# Editing a minibinder against a bacterial vancomycin resistance protein

The target is a bacterial vancomycin resistance protein, or possibly one domain of it.

Target sequence: MLSDRVSGVRFARQQQAPSFSFTCKKHQSLLRRKLGSSDPQLQENKIINLRIPSIDGLLIRPGETFSFWNRVGKTTKEKGYVEGLLLSQGEVRTGVGGGLCQLANLLFWMALHTPLEIVERHHHQFDPFPDDQRVLPFGSGASVFYNYVDLRLYNPTKQTFQLRVNLTDKHLKGAIYTDREWPLSYHLEERNHKFMRRGRKNYRRNEIWRLVIDKTTGKRTREELAIRNFSEVKYTLEEVPPTGPDYSG

Starting binder: NDEDEEEQKEIDKKILFEVYEILSDYAAKGQFKEMTEYAKKAIDNAKTEDLQLAIAQALDHLFYLAWLSQ

Computed backbone of the complex, before any changes:
Amino acid sequence: MLSDRVSGVRFARQQQAPSFSFTCKKHQSLLRRKLGSSDPQLQENKIINLRIPSIDGLLIRPGETFSFWNRVGKTTKEKGYVEGLLLSQGEVRTGVGGGLCQLANLLFWMALHTPLEIVERHHHQFDPFPDDQRVLPFGSGASVFYNYVDLRLYNPTKQTFQLRVNLTDKHLKGAIYTDREWPLSYHLEERNHKFMRRGRKNYRRNEIWRLVIDKTTGKRTREELAIRNFSEVKYTLEEVPPTGPDYSG
Amino acid sequence: NDEDEEEQKEIDKKILFEVYEILSDYAAKGQFKEMTEYAKKAIDNAKTEDLQLAIAQALDHLFYLAWLSQ
């Protein structure tokens, strides 16, 4: 955070309770466990719930940058947090995930459907698990690790965008609204997915492209590269797949 | 001073990614108990509270990815 002050970054910091009228994107992700148990997934839900007030309603004004840790970090330095995470992570394989990762993934995926610019996003440098039942393409998430690995979204436009997040019994829900009609919509498309061997290591790459559509005409006005992903594969590949999984959608 | 803090932050970031690679190796082998024990040791050795928190979150991130991969 110190380098940000030297660079002159203007962080989004103001929140507004009423939603703007114009929807850019809504999205949700499933929560696997109920609140109130000692189950690590329910501890994840508590972690998300504690952070929602610092993000929900946040305005990203023209020329401002959203920083995940700038918003969440001011409320996360509780001494019991690390102990709680370590106690909860002893369980094997059954959905003991981090709520902060799920929240960052939601915000990142929604932002890709807006004119907000992804100005800091850390790809998954290591791909430890094969694809199984995923609904989103490889590299659709964003890693966040306190103080060292951030998610940042810049508003290059002349209008304001608003983040909304809430937690229900079954879902983490989010939306991005804006203060006047935005004339474009965005569809995301994976391209050039490939597994590659280099020496004794395996790698995986893809691109996620934005198809920019004029909402009035329905015509695709341009295509643009949104992100490139490149990761070291840590699981065994029995043979190199021809193109990898098909994630059409 | 600010220069010392930036040097420590860069050292810590390098340590974080070295730890994350080792955790990822354990995760890929399904060795989640060993992954957690390594994370605890790395946290015990971390010089700053910020690094301790970041390692815990890296562990948490890998469990989340494991859940997604089911």

All structures and binding outcomes here come from computation and were not measured.

## Side chains across the binder's three helices

Q: What does D2->Q do at the start of helix 1?

A: Predicted binding is unchanged. The aspartate rests against target L2, while the glutamine finds no lasting partner. This contact appears dispensable, and the starting design remains the incumbent, the best design so far.

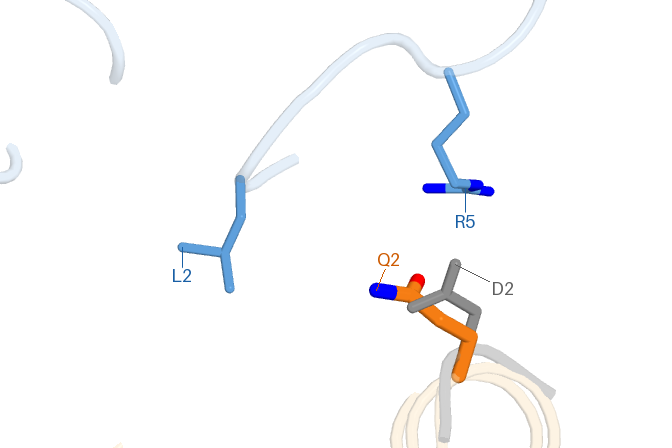
D2->Q with target L2 and R5; in all close-ups the old side chain is gray, the new one orange and target residues blue. The close-ups each come from a single predicted structure, whose polar contacts are dashed; some don't hold up in repeat predictions, and the text doesn't count them.

Q: How does Y64->R, late in helix 3, compare?

A: The variant is level with the incumbent by the score. The tyrosine lies against target C101 and Q102. Arginine leaves C101, reaches target T94 and G98, hydrogen-bonds to Q102 and forms a salt bridge with target E44. The new polar bonds may only repay the loss of the ring and the cost of ordering a flexible side chain. Y64 stays.

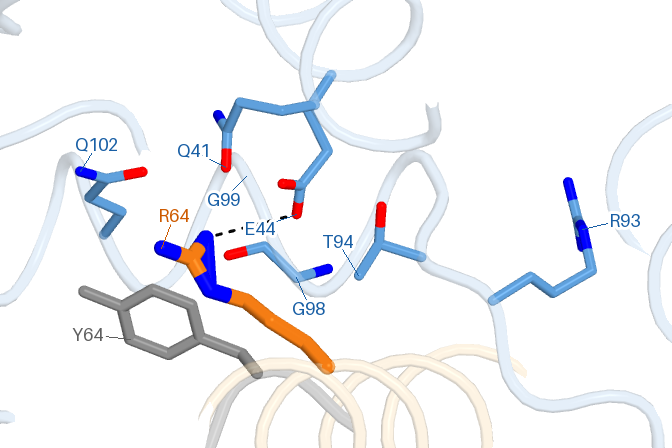
Y64->R with target E44, T94, G98 and Q102.

Q: What follows from K40->R in helix 2?

A: Predicted affinity holds steady. Lysine and arginine both lean on target L86, and a leucine offers no polar partner for arginine's extra hydrogen-bond donors. The edit is not carried forward.

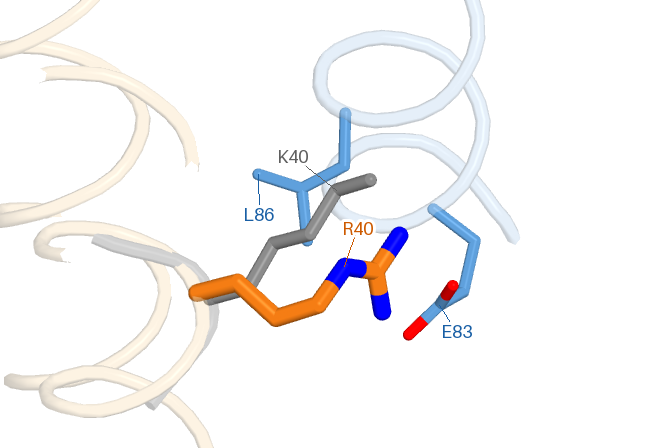
K40->R with target E83 and L86.

Q: How does F17->M fare in the middle of helix 1?

A: Predicted affinity is higher, and this variant becomes the incumbent. The phenylalanine sits against target V149, whereas methionine only grazes target Q125, F126 and V149. Elsewhere, binder F32 gains contact with target G90, and binder E49 forms a salt bridge with target K74.

The contacts at position 17 do not explain the gain. Possibly a flexible side chain in place of a rigid ring lets the binder settle more comfortably.

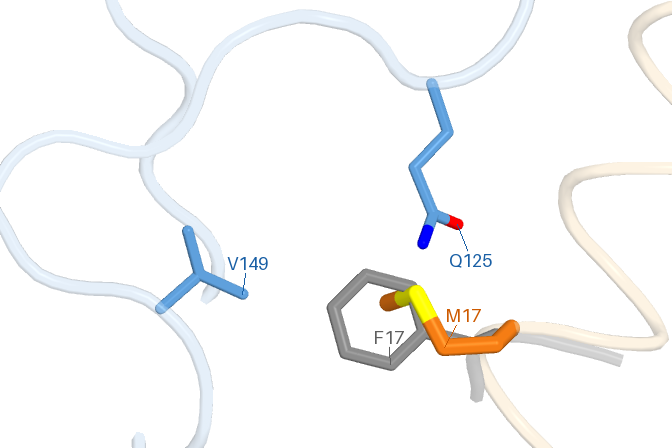
F17->M with target Q125 and V149.

Q: What happens when F63->Y adds a hydroxyl in helix 3?

A: Predicted binding is essentially the same. Both rings touch target G90 and V92, and the tyrosine adds hydrogen bonds to target S88 and the backbone of G90. Such bonds often just replace bonds to water, which could be why they bring no benefit. F63 is retained.

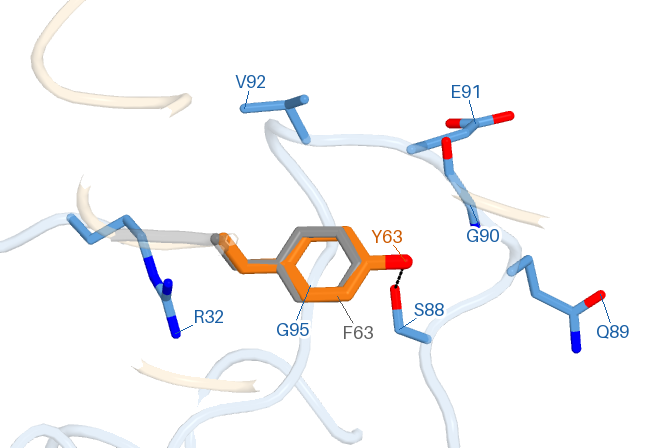
F63->Y with target S88, G90 and V92.

## Position 57 and the length of helix 1

Q: What is the effect of Q57->H in the middle of helix 3?

A: The modelled interface improves, and H57 joins M17 in the new incumbent. Glutamine lies among target W69, Y81 and F145 and hydrogen-bonds to the backbone of target Y146. Histidine preserves all of this and also presses against target L100 and Y146. Nearby, binder M17 and A54 gain contact with target F145.

Histidine's compact, polar ring probably fills this largely aromatic pocket better while still satisfying the backbone.

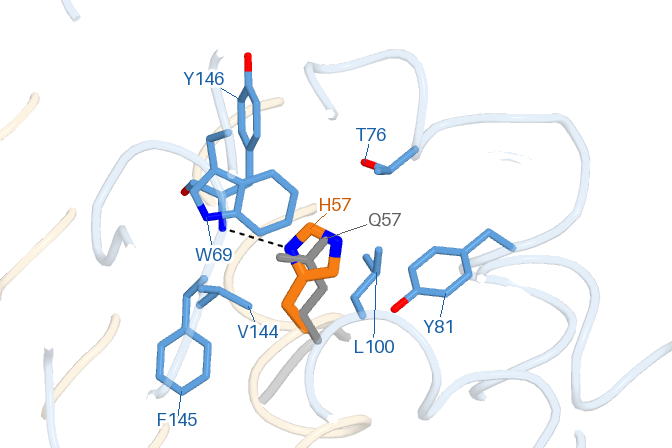
Q57->H with target W69, Y81, L100, F145 and Y146.

Q: Where does A28->R, near the end of helix 1, leave the design?

A: The edit is predicted to diminish binding, so A28 stays. Alanine fits against target P128 and K234. Arginine keeps those neighbours, reaches target Y235 and hydrogen-bonds to the K234 backbone. However, binder D25 no longer nestles against K234, and binder H61 loses its hydrogen bond to target H124.

A long, positive side chain may crowd or repel the lysine that binder E21 and D25 pair with.

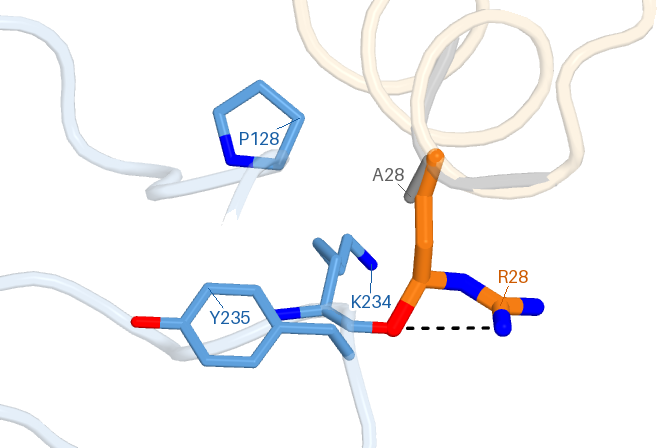
A28->R with target P128, K234 and Y235.

Q: What comes of shortening an acid early in helix 1 with E5->D?

A: There is no real change in predicted affinity. The glutamate only brushes target L2, and the aspartate has no stable contact. Like position 2, this site seems peripheral. The incumbent stands.

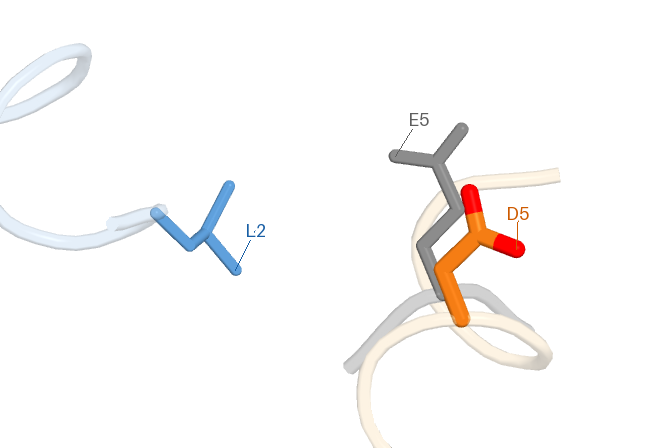
E5->D with target L2.

Q: How does the binder respond to H57->Y?

A: Predicted binding is reduced. Tyrosine still touches target W69, L100, F145 and Y146, and it makes a hydrogen bond to target E78. It gives up histidine's contact with target Y81 and the hydrogen bond to the Y146 backbone. The new bond apparently cannot make up for these losses, so H57 is kept.

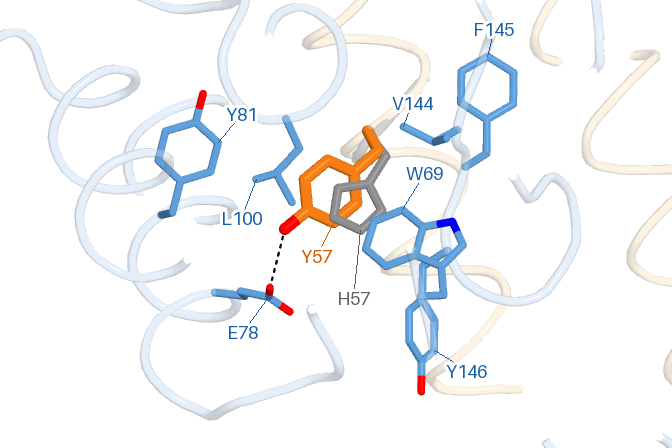
H57->Y with target W69, E78, Y81, L100, F145 and Y146.

Q: And H57->F?

A: This variant is inferior by the score, and H57 again stays. Phenylalanine has all of histidine's packing partners, plus target T76, but its ring cannot hydrogen-bond to the backbone of target Y146.

The residues tried here suggest that the pocket wants both close packing and that backbone bond. Glutamine makes the bond with less packing, tyrosine and phenylalanine pack without it, and histidine does both.

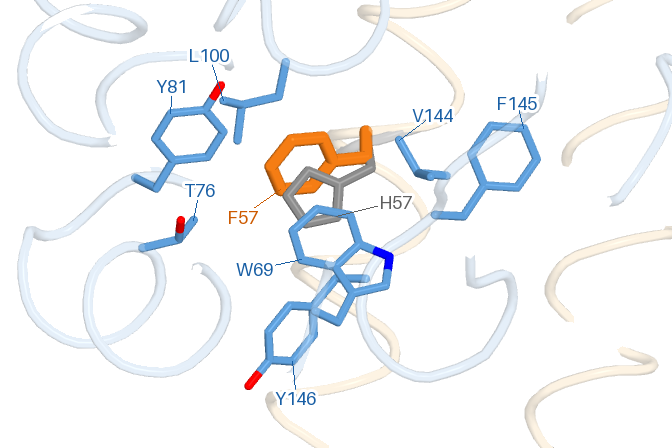
H57->F with target W69, T76, Y81, L100, F145 and Y146.

Q: What does E21->F do in helix 1?

A: Predicted affinity is far lower, and the edit is discarded. The glutamate lies against target F126 and forms a salt bridge with target K234, despite the like charge of target E232 close by. Phenylalanine keeps only the F126 contact.

Losing the salt bridge is the likeliest cause, although a bulky nonpolar ring may also suit these charged surroundings poorly. Removing the like-charge pairing evidently does not compensate.

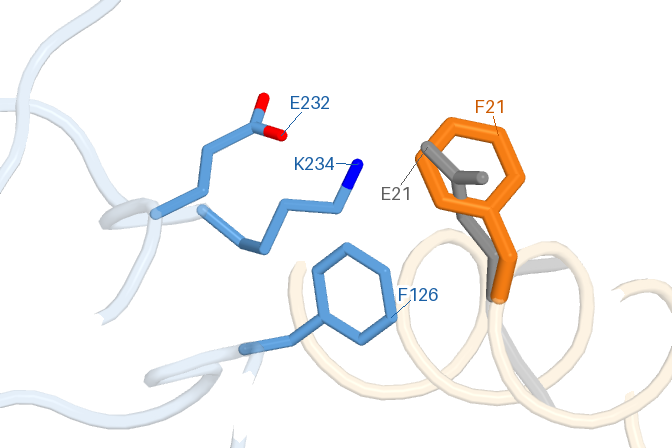
E21->F with target F126, E232 and K234.

## Positions 40 and 61 and the amino terminus

Q: How does K40->H compare in helix 2?

A: The score barely distinguishes it from the incumbent. Histidine rests on target L86, as lysine and arginine do. Since histidine is usually mostly uncharged, a full positive charge seems unnecessary here. K40 remains.

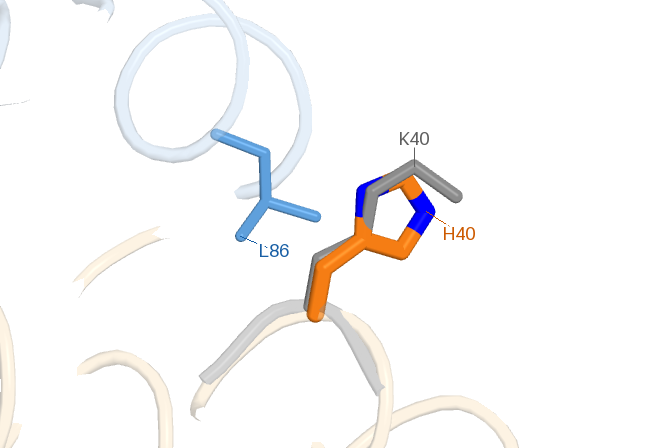
K40->H with target L86.

Q: What results from H61->E in helix 3?

A: The edit is predicted to boost binding, and the incumbent now carries M17, H57 and E61. Histidine touches target C101, H124, S143 and F145 and hydrogen-bonds to H124. Glutamate occupies much the same site but hydrogen-bonds to both H124 and S143. Next door, binder D60 gains contact with target G98 and a hydrogen bond to the G99 backbone, while binder L53 and L59 slip away from target Y81 and L85, respectively.

A carboxylate can accept hydrogen bonds through either oxygen, which plausibly suits the paired histidine and serine.

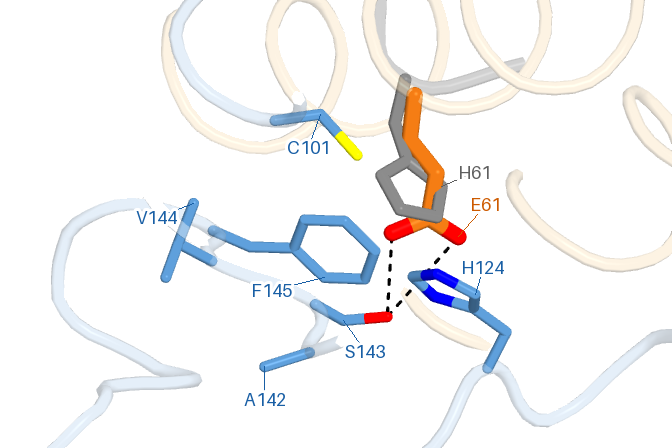
H61->E with target C101, H124, S143 and F145.

Q: What about E6->L, early in helix 1?

A: Predicted binding is unchanged. The glutamate skims target L2, and the leucine makes no persistent contact, so no hydrophobic pairing develops. Binder H57 loses a hydrogen bond to target T75 without evident cost. E6 is kept.

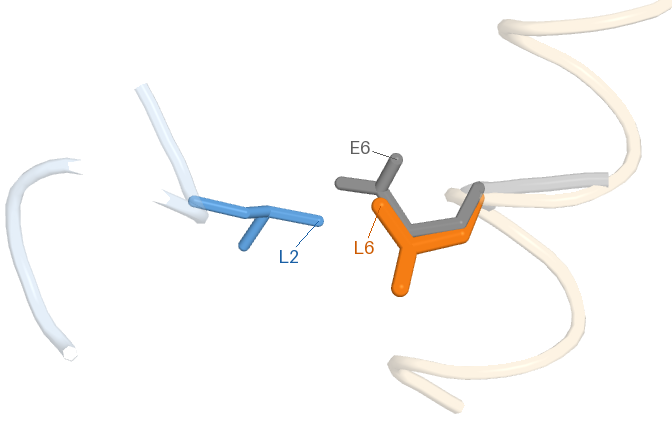
E6->L with target L2.

## The first half of helix 3 and neighbouring helix 2

Q: What does enlarging a helix 3 side chain with A54->L do?

A: The variant ties with the incumbent by the score. Leucine touches the same target residues as alanine, F145 and Y148. Binder E21 gains a salt bridge with target K201, but binder D12 loses contact with Y148 and binder D50 loses its hydrogen bond to target N147. The added bulk seems to redistribute contacts without net benefit, and A54 stays.

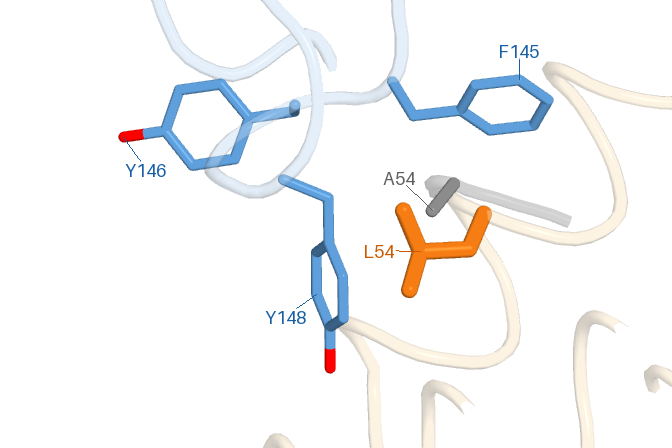
A54->L with target F145, Y146 and Y148.

Q: How does the larger step of A56->W turn out?

A: Predicted affinity is about the same. Alanine makes only glancing contact with target Y81, V82 and L85. Tryptophan spreads across target I47, T75, E78, V82 and L100, but binder H57 loses contact with Y81. Disturbing that neighbouring pocket may cancel the value of the extra surface. The edit is not adopted.

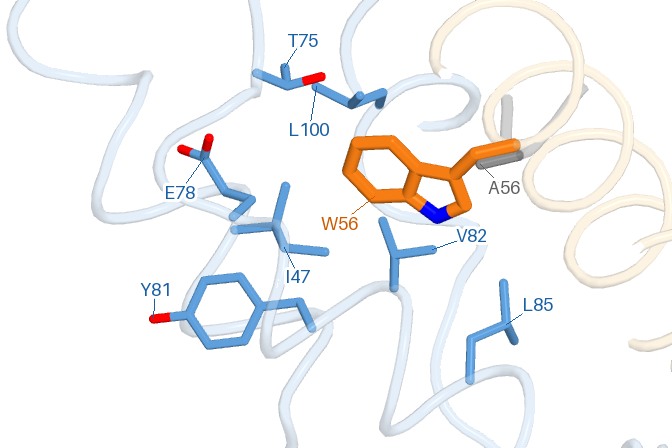
A56->W with target I47, T75, E78, Y81, V82, L85 and L100.

Q: What is the outcome of L51->M, near the start of helix 3?

A: The modelled interface neither improves nor deteriorates. Methionine settles against target Y148, which leucine only just reaches, while binder D60 loses its hydrogen bond to the backbone of target G99. Other binder residues already surround Y148, so further contact may add little. L51 stays.

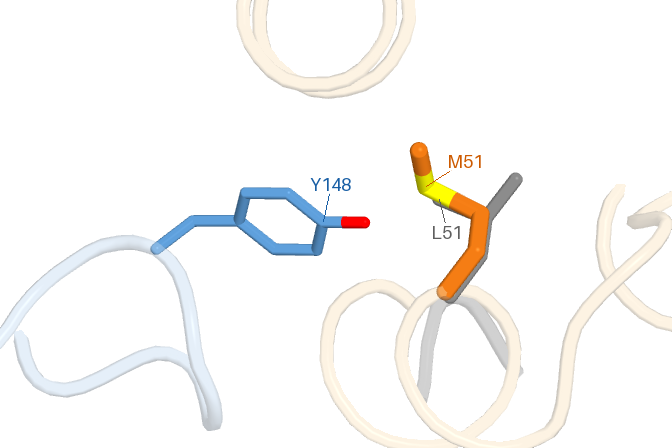
L51->M with target Y148.

Q: What happens when T36->V replaces a hydroxyl with a methyl group in helix 2?

A: Predicted binding is unaffected. The similarly shaped side chains both touch target L86, but valine lacks threonine's hydrogen bond to the backbone of target G90. That bond appears to contribute little overall, and the incumbent keeps T36.

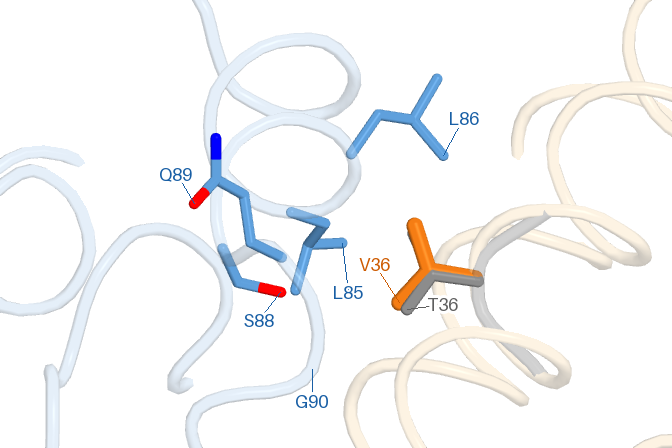
T36->V with target L86 and G90.

## The interface as a whole

The best design is the starting binder with F17->M+Q57->H+H61->E. Its predicted binding is far better than that of the start, and its interface is modelled with confidence.

Final binder: NDEDEEEQKEIDKKILMEVYEILSDYAAKGQFKEMTEYAKKAIDNAKTEDLQLAIAHALDELFYLAWLSQ

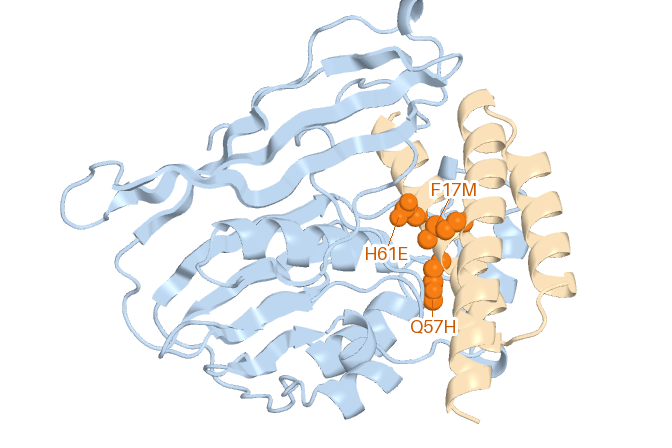
The whole final complex, with the target in pale blue, the binder in pale orange and the side chains that differ from the start as orange spheres.

The predictions favor small rings or chains with well-placed polar groups in the middle of helix 3. Binder position 57 does best with histidine, which fits among target W69, Y81 and F145 and bonds to the Y146 backbone. Position 61 does better with glutamate, bonded to target H124 and S143. In helix 1, they favor keeping the acid at 21 opposite target K234, a small residue at 28, and methionine over phenylalanine at 17.

Around these sites, the model shows binder L16, Y20, A54 and A58 covering target F145, with K9, D12, K13 and D50 around target Y148, and F32, L65 and A66 against target F129. Most of these positions were never edited, so their importance is inferred from the structure.

The predictions argue against phenylalanine or tyrosine at 57, arginine at 28 and, most strongly, replacing the acid at 21 with phenylalanine. The edits tried at binder positions 2, 5, 6, 36 and 40 make little predicted difference, as do extra bulk at 54 and 56, closer contact at 51 and added polar bonds at 63 and 64. On this target, extra contacts alone are not enough to raise predicted affinity.